User: A lone phenylalanine sits amid the alanines, isoleucines and lysines of the target's final helical stretch. What are we binding there, and with what?

Reply: The target is a heavy-metal-associated domain-containing protein from Chromatiales: MTITRIEVDNINCGGCMKTIENGLLRLDGVTRVDIDLEAGAVSIEATNLSRDALAAVLSGMGYPEHNSVSGIGSAAAKAKSFINGAIGKLS

The starting design is a helical minibinder of 84 residues: SRRRMLRMILSVRRVAMEMLPDPDIAAIVAFVLIKVFMVGSDLSDREMEYHMNLALDEIGLTKRSDREMIKRKAMEVVRELRRQ

In silico complex, binder last:
């Protein structure tokens, strides 16, 4: 059982929390997800999942690790964050 | 309504992902079109382009060639959405 903390971009709304929690809890081995909105960080309690795997899942949802993207990648992350946040809020 | 807005968002995302193999490009195109459709459903091509540019500014896409490529792909998706 390992707790992994990842600082990410684009956490800025209530719908983000629902999306992040649901997306991470779907993964086998994830037992707890805590979101620190002020720090922009996600803490994940999991087994048999590397930091890189967790960061990749977050990035795919629109929450890339801080300072990891630019250009198209950065714009895409913002787009994904907006869309996923809106879906979470409207659901 | 919230339900109508959600359906529009999911439909745009689905079609963009179906038509555009690069998931980053699909996400940007979906975002841009969601922003445009939030303005209105009867916009001219010129009006749509104006609002596409505002959306691209919001997500910090500044390189002209990338912006033009996104707008071209967005119009392809608009045509498909209208067919459905």
């Amino acid at each position: 059982m390992t707790i992994t903390r990842i600082e990410v971009d684009n956490i800025n709304c209530g719908g983000c929390m629902k999306t992040i929690e649901n997306g991470l809890l779907r993964l086998d081995g994830v037992t707890r997800v805590d979101i620190d909105l002020e720090a922009g960080a996600v803490s994940i309690e999991a087994t048999n999942l590397s930091r890189d795997a967790l960061a990749a899942v977050l990035s795919g949802m629109g929450y890339p690790e801080h300072n990891s993207v630019s250009g198209i990648g950065s714009a895409a992350a913002k787009a994904k964050s907006f869309i996923n946040g809106a879906i979470g809020k409207l659901s | 309504s919230r339900r109508r807005m959600l359906r529009m968002i999911l439909s745009v995302r689905r079609v963009a992902m179906e038509m555009l193999p690069d998931p980053d490009i699909a996400a940007i195109v979906a975002f841009v079109l969601i922003k445009v459709f939030m303005v209105g459903s009867d916009l001219s091509d010129r009006e749509m382009e104006y609002h596409m540019n505002l959306a691209l500014d919001e997500i910090g896409l500044t390189k002209r060639s990338d912006r033009e490529m996104i707008k071209r792909k967005a119009m392809e998706v608009v045509r498909e959405l209208r067919r459905q």

Every structure and outcome here is a prediction, with no affinity measurement behind it. The target's site runs from Ile72 to Ser91; all lower-numbered residues we discuss are the binder's.

User: Suppose we change leucine 10 to asparagine and leucine 61 to methionine. Is that an upgrade?

Reply: No, a predicted downgrade. In the first helix, polar Asn10 only grazes target Ile87, which leucine rested against. In a loop, Met61 keeps Ile72 but loses Ala75. Both changes plausibly thin the hydrophobic packing.

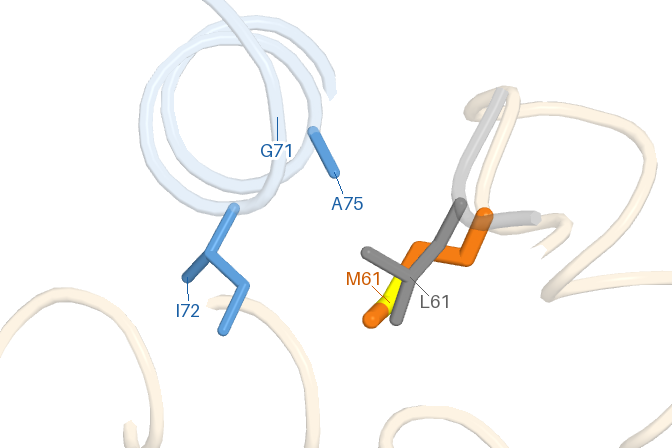
Leucine 61 to methionine near target Ile72 and Ala75, with the old side chain gray, the new orange and target residues blue. Here and below, any dashes link polar atoms that lie close in one sampled model; the description keeps to bonds found in a majority of the models.

User: Does a mutant with arginine 2 to tyrosine, arginine 13 to isoleucine and alanine 30 to phenylalanine bind more tightly?

Reply: No, far less tightly in the prediction. Arg2 hydrogen-bonds to target Lys89's backbone and lies against Leu90; tyrosine does neither, and Ile13 makes no lasting contact. Phe30 reaches Ile83, but Met5 and Leu6 lose their hold, suggesting the first helix loosens.

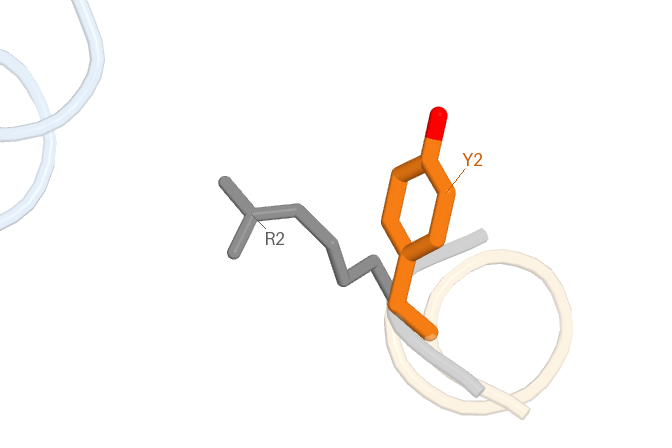
Arginine 2 to tyrosine, with the old binder overlaid on the new pose and no target residue near enough to draw.

User: What do isoleucine 28 to tyrosine and methionine 38 to isoleucine do to affinity?

Reply: They sharply reduce predicted affinity. In the second helix, Tyr28 hydrogen-bonds to the backbone of target Ile72 and Ala76, but Ile25, Ile59 and Leu61 lose packing nearby. Its hydroxyl may suit this nonpolar patch poorly. Position 38 gives up only a glancing touch on Phe82.

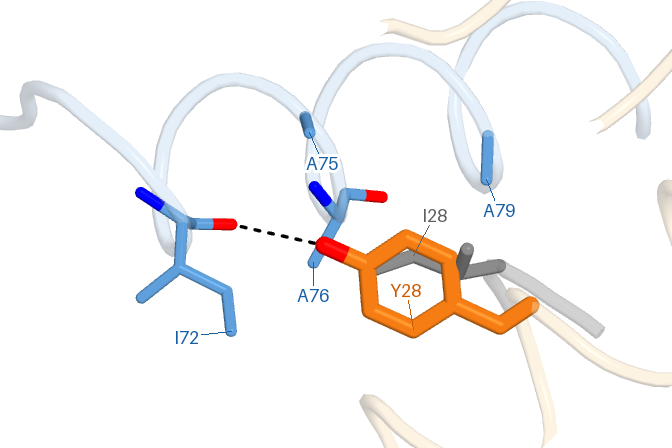
Isoleucine 28 to tyrosine beside target Ile72, Ala75 and Ala76.

User: Do arginine 13 to leucine, valine 15 to leucine and alanine 27 to tyrosine bring a gain?

Reply: No, computed affinity is about unchanged. Tyr27 keeps target Lys80 and adds Ile83, Leu13 remains marginal, and position 15 stays off the interface. The starting design stands.

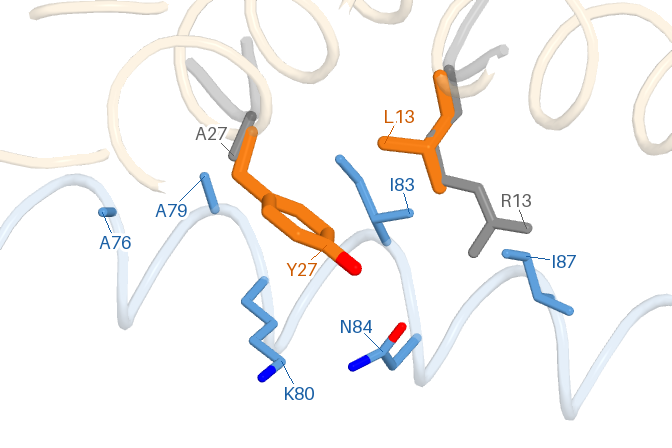
Alanine 27 to tyrosine and arginine 13 to leucine near target Lys80 and Ile83.

User: How does phenylalanine 31 to tyrosine, with aspartate 66 to phenylalanine, compare with the best design so far?

Reply: It falls short in predicted affinity. Tyr31 still meets target Ala79 and Phe82, and Phe66, in the fourth helix, still meets Ile72. The contacts don't explain the loss.

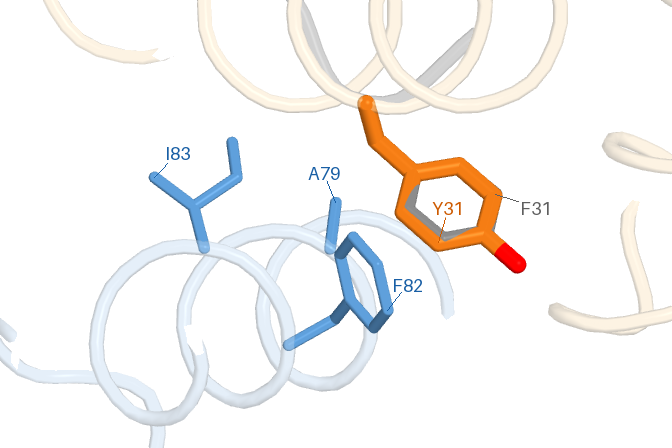
Phenylalanine 31 to tyrosine beside target Ala79 and Phe82.

User: Would methionine 5 to phenylalanine, isoleucine 28 to phenylalanine and isoleucine 59 to leucine be an upgrade?

Reply: Yes, a predicted upgrade, and all three carry forward. Phe5 keeps target Leu90, Phe28 keeps Ile72, Ala75 and Ala76, and Leu59, in the third helix, trades Ala75 for Ala79. Arg13 gains Ile87 and Ile34 gains Phe82, while Ile25 and Asp66 leave Ile72. Small alanines may leave room for a broad ring, though the credit can't be divided.

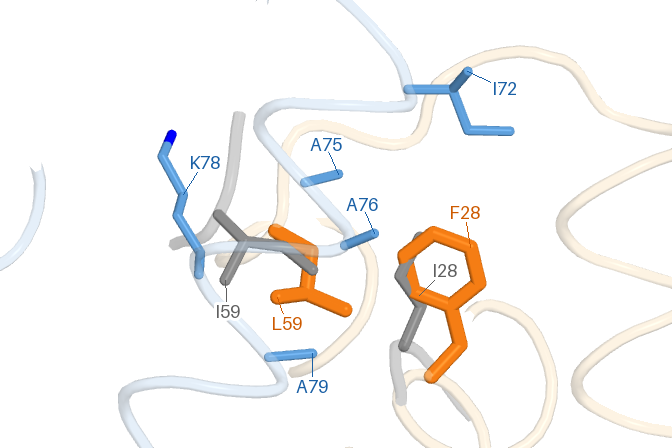
Isoleucine 28 to phenylalanine and isoleucine 59 to leucine around target Ala75, Ala76 and Lys78.

User: Is binding tighter with arginine 2 to tyrosine and phenylalanine 31 to isoleucine?

Reply: No, it is predicted to be far weaker, with no reliable bound arrangement. The mutant gives up both the arginine that bonds to target Lys89 and the ring against Phe82; either could matter.

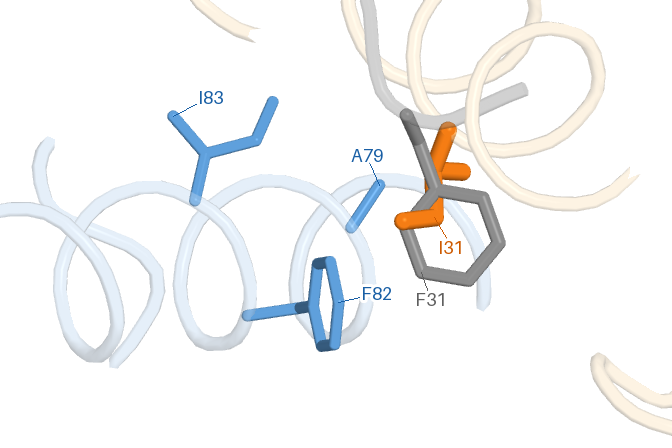
Phenylalanine 31 to isoleucine near target Ala79, Phe82 and Ile83.

User: What happens to affinity with leucine 10 to isoleucine and arginine 13 to lysine?

Reply: The prediction leaves it about the same, so neither is kept. Ile10 covers target Ile87 as leucine does. Lys13 keeps Ile83 and exchanges Ile87 for a hydrogen bond to Asn84, apparently an even trade.

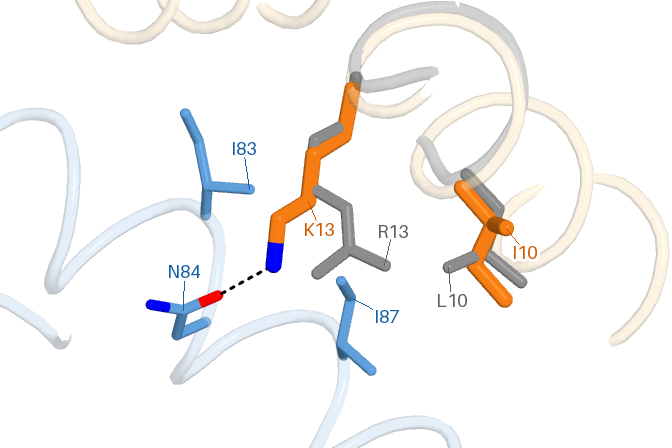
Arginine 13 to lysine and leucine 10 to isoleucine near target Ile83, Asn84 and Ile87.

User: Are aspartate 24 to glutamate and phenylalanine 28 to isoleucine a gain for affinity?

Reply: No, computed affinity drops. Glu24 keeps the charge but loses the salt bridge to target Lys80, perhaps because it is longer. Ile28 meets the same residues as phenylalanine with less surface. New contacts from Ile25 and Leu59 evidently don't compensate.

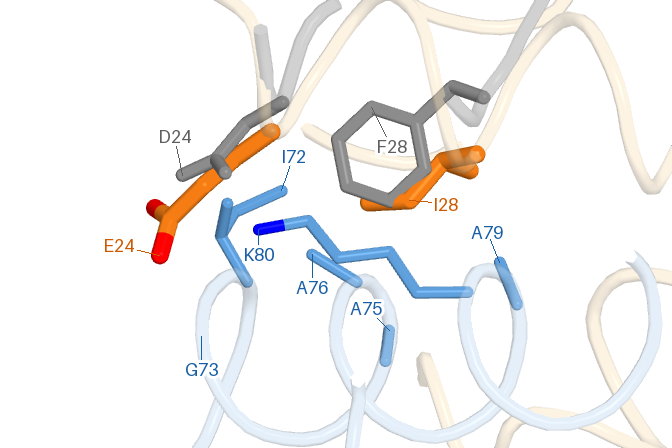
Phenylalanine 28 to isoleucine and aspartate 24 to glutamate near target Ile72, Ala76 and Lys80.

User: How does the mutant with phenylalanine 5 to tyrosine and isoleucine 9 to phenylalanine compare?

Reply: Its predicted affinity trails the best design so far. Phe9 extends beyond target Ile87 to Ala86 and Leu90, and Arg13 and Ala30 add contacts, but Tyr5 only brushes Leu90. The two rings may compete for space.

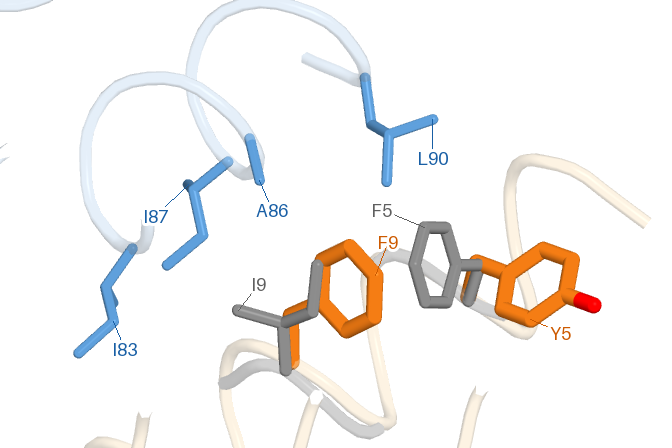
Isoleucine 9 to phenylalanine and phenylalanine 5 to tyrosine near target Ala86, Ile87 and Leu90.

User: Suppose we try phenylalanine 5 to tryptophan and arginine 13 to phenylalanine. An upgrade?

Reply: No, a computed downgrade. Trp5 scarcely reaches target Leu90, and Phe13 keeps Ile83 but loses Ile87. Rigid rings may fit here less readily than their size suggests.

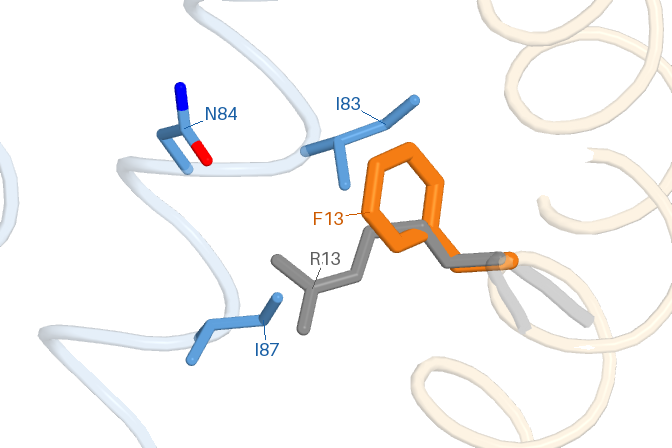
Arginine 13 to phenylalanine near target Ile83 and Ile87.

User: Do methionine 38 to isoleucine and leucine 59 to isoleucine tighten binding?

Reply: Yes, predicted binding is tighter, and both carry forward. Restored Ile59 keeps target Lys78 and returns from Ala79 to Ala75, where its branched shape may fit better. Ile38 loses methionine's faint touch on Phe82, so any benefit from it is probably indirect.

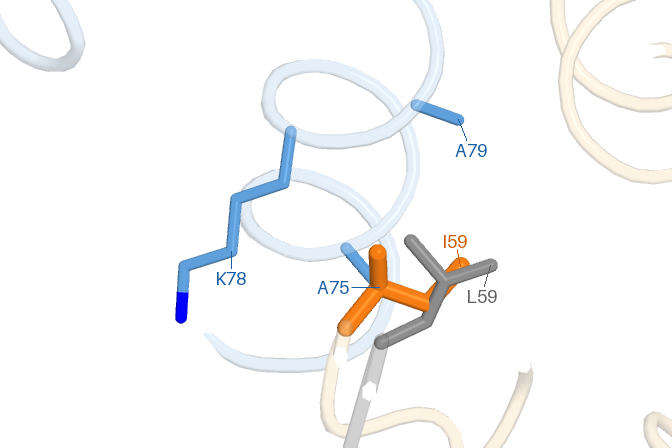
Leucine 59 to isoleucine beside target Ala75, Lys78 and Ala79.

User: What do alanine 27 to methionine, phenylalanine 28 to tyrosine and leucine 61 to alanine do?

Reply: They greatly reduce modelled affinity. Met27 adds target Ile83, but Tyr28 retains only Ala75, and short Ala61 loses Ile72 and Ala75. Stripping hydrophobic cover from this end of the site is the likely cost.

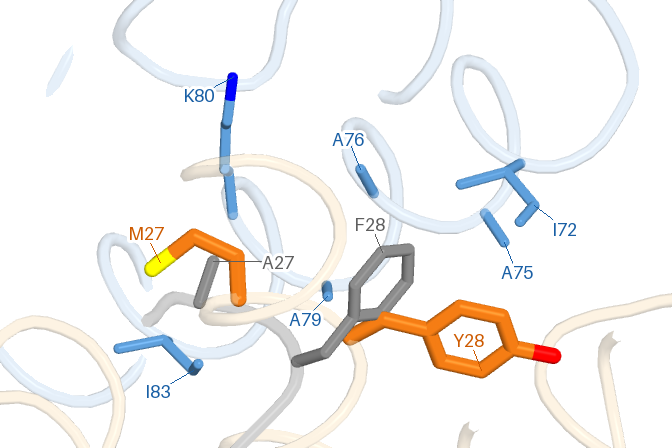
Phenylalanine 28 to tyrosine and alanine 27 to methionine near target Ala75, Lys80 and Ile83.

User: Is there a gain from phenylalanine 5 to histidine, isoleucine 9 to methionine and isoleucine 59 to glutamine?

Reply: No, predicted affinity falls steeply, and no dependable complex emerges. The original residues cover target Leu90, Ile87, Ala75 and Lys78. Putting polar groups at both ends of this largely greasy strip may be too costly.

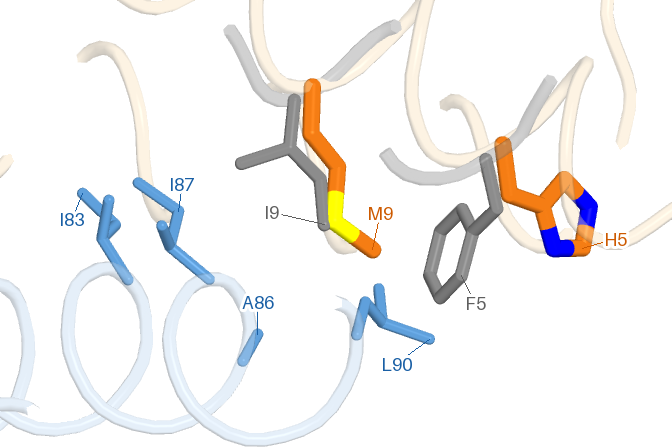
Isoleucine 9 to methionine and phenylalanine 5 to histidine, overlaid on the earlier design's pose near target Ile87 and Leu90.

User: Where does phenylalanine 5 to tyrosine, with phenylalanine 31 to tryptophan, stand?

Reply: Far below the best design so far in predicted affinity. Both keep their target partners, but Phe28 loses Ile72 and Ala76, and Ile34 shifts from Phe82 to Ile83. Bulky tryptophan may push the second helix out of place.

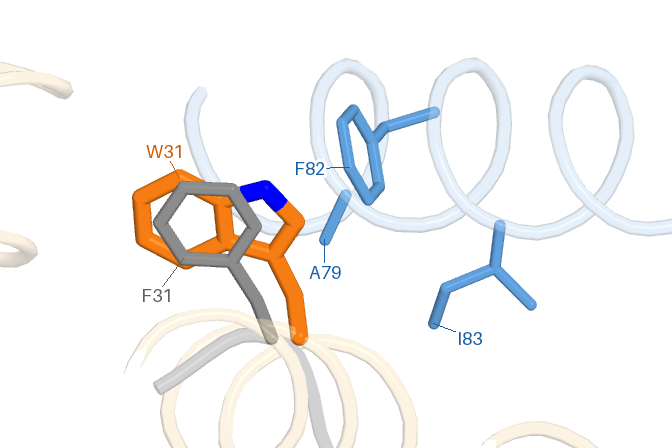
Phenylalanine 31 to tryptophan near target Ala79 and Phe82, with the old binder overlaid on the new pose.

User: Would isoleucine 9 to leucine, lysine 35 to arginine and isoleucine 59 to methionine upgrade binding?

Reply: No, they are a large predicted downgrade. Leu9 keeps target Ile87 and Met59 adds Ala79, but Arg35 only skims Phe82, where lysine lay snugly. Phe28 loses Ile72 and Ala76, and Arg2 its bond to Leu90's backbone, suggesting that modest swaps disturb the whole fit.

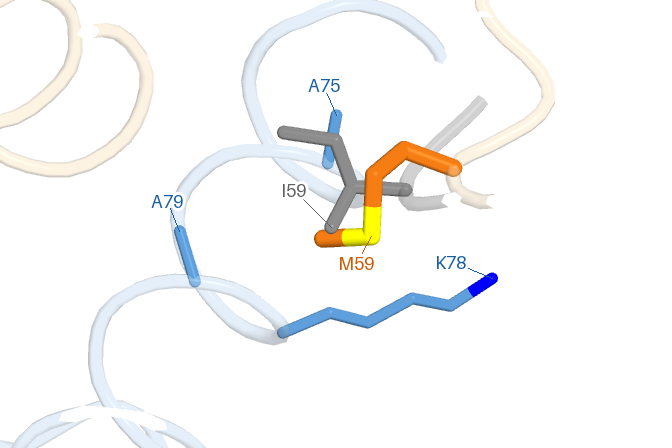
Isoleucine 59 to methionine beside target Ala75, Lys78 and Ala79.

User: Does the mutant with arginine 2 to leucine and phenylalanine 31 to valine bind more tightly?

Reply: No, much less tightly, as modelled. Leu2 still touches target Leu90, but its side chain cannot hydrogen-bond to the backbone there. Val31 keeps Ala79 and Phe82 and adds Ile83, yet probably buries less surface than a ring.

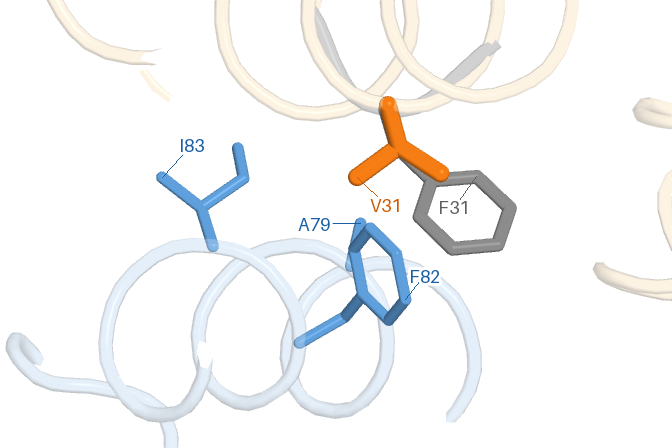
Phenylalanine 31 to valine near target Ala79, Phe82 and Ile83.

User: What do arginine 13 to leucine, isoleucine 59 to tyrosine and aspartate 66 to arginine do to affinity?

Reply: They cut predicted affinity heavily, leaving no trustworthy bound structure. Leu13 was tolerated earlier, so suspicion leans toward Tyr59 crowding target Ala75 and Lys78, or the charge reversal at 66, near Ile72.

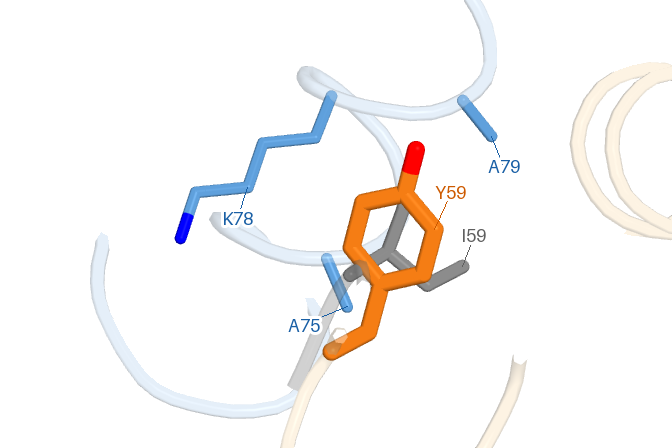
Isoleucine 59 to tyrosine, overlaid on the earlier design's pose near target Ala75 and Lys78.

User: Which design is best overall?

Reply: The one carrying methionine 5 to phenylalanine, isoleucine 28 to phenylalanine and methionine 38 to isoleucine. It has a confidently modelled interface and is predicted to bind better than the start: SRRRFLRMILSVRRVAMEMLPDPDIAAFVAFVLIKVFIVGSDLSDREMEYHMNLALDEIGLTKRSDREMIKRKAMEVVRELRRQ

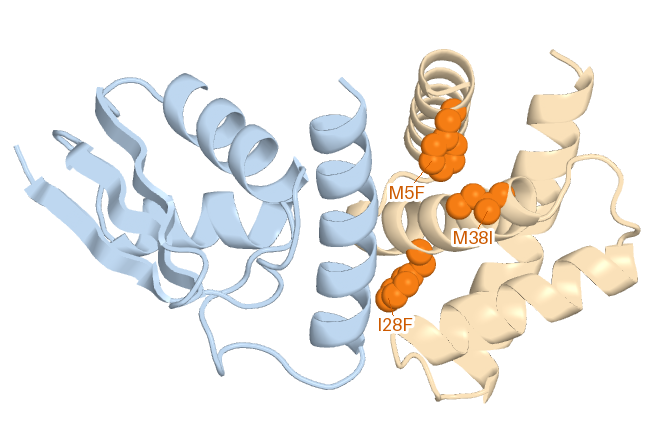
The final complex, with the target pale blue, the binder pale orange and side chains differing from the start as orange spheres.

User: So what does this target want from a binder?

Reply: The predictions favor close-fitting hydrophobic side chains along its helix. That means Phe28, Ile59 and Leu61 around target Ile72 and Ala75; Phe31, Ile34 and the nonpolar stem of Lys35 against Phe82; and Phe5, Leu6, Ile9 and leucine or isoleucine at 10 over Ile87 and Leu90. They also favor two polar anchors: Asp24 pairing with Lys80, and Arg2 bonding to the backbone of Lys89 and Leu90. Positions 13 and 27 allow some variety.

They disfavor replacing Arg2 or Phe31, putting tyrosine or tryptophan at 5, tyrosine at 28, or polar residues at 10 and 59, and shrinking Leu61. Because mutations always come in groups, each preference is an inference, and extra contacts alone do not ensure better predicted binding.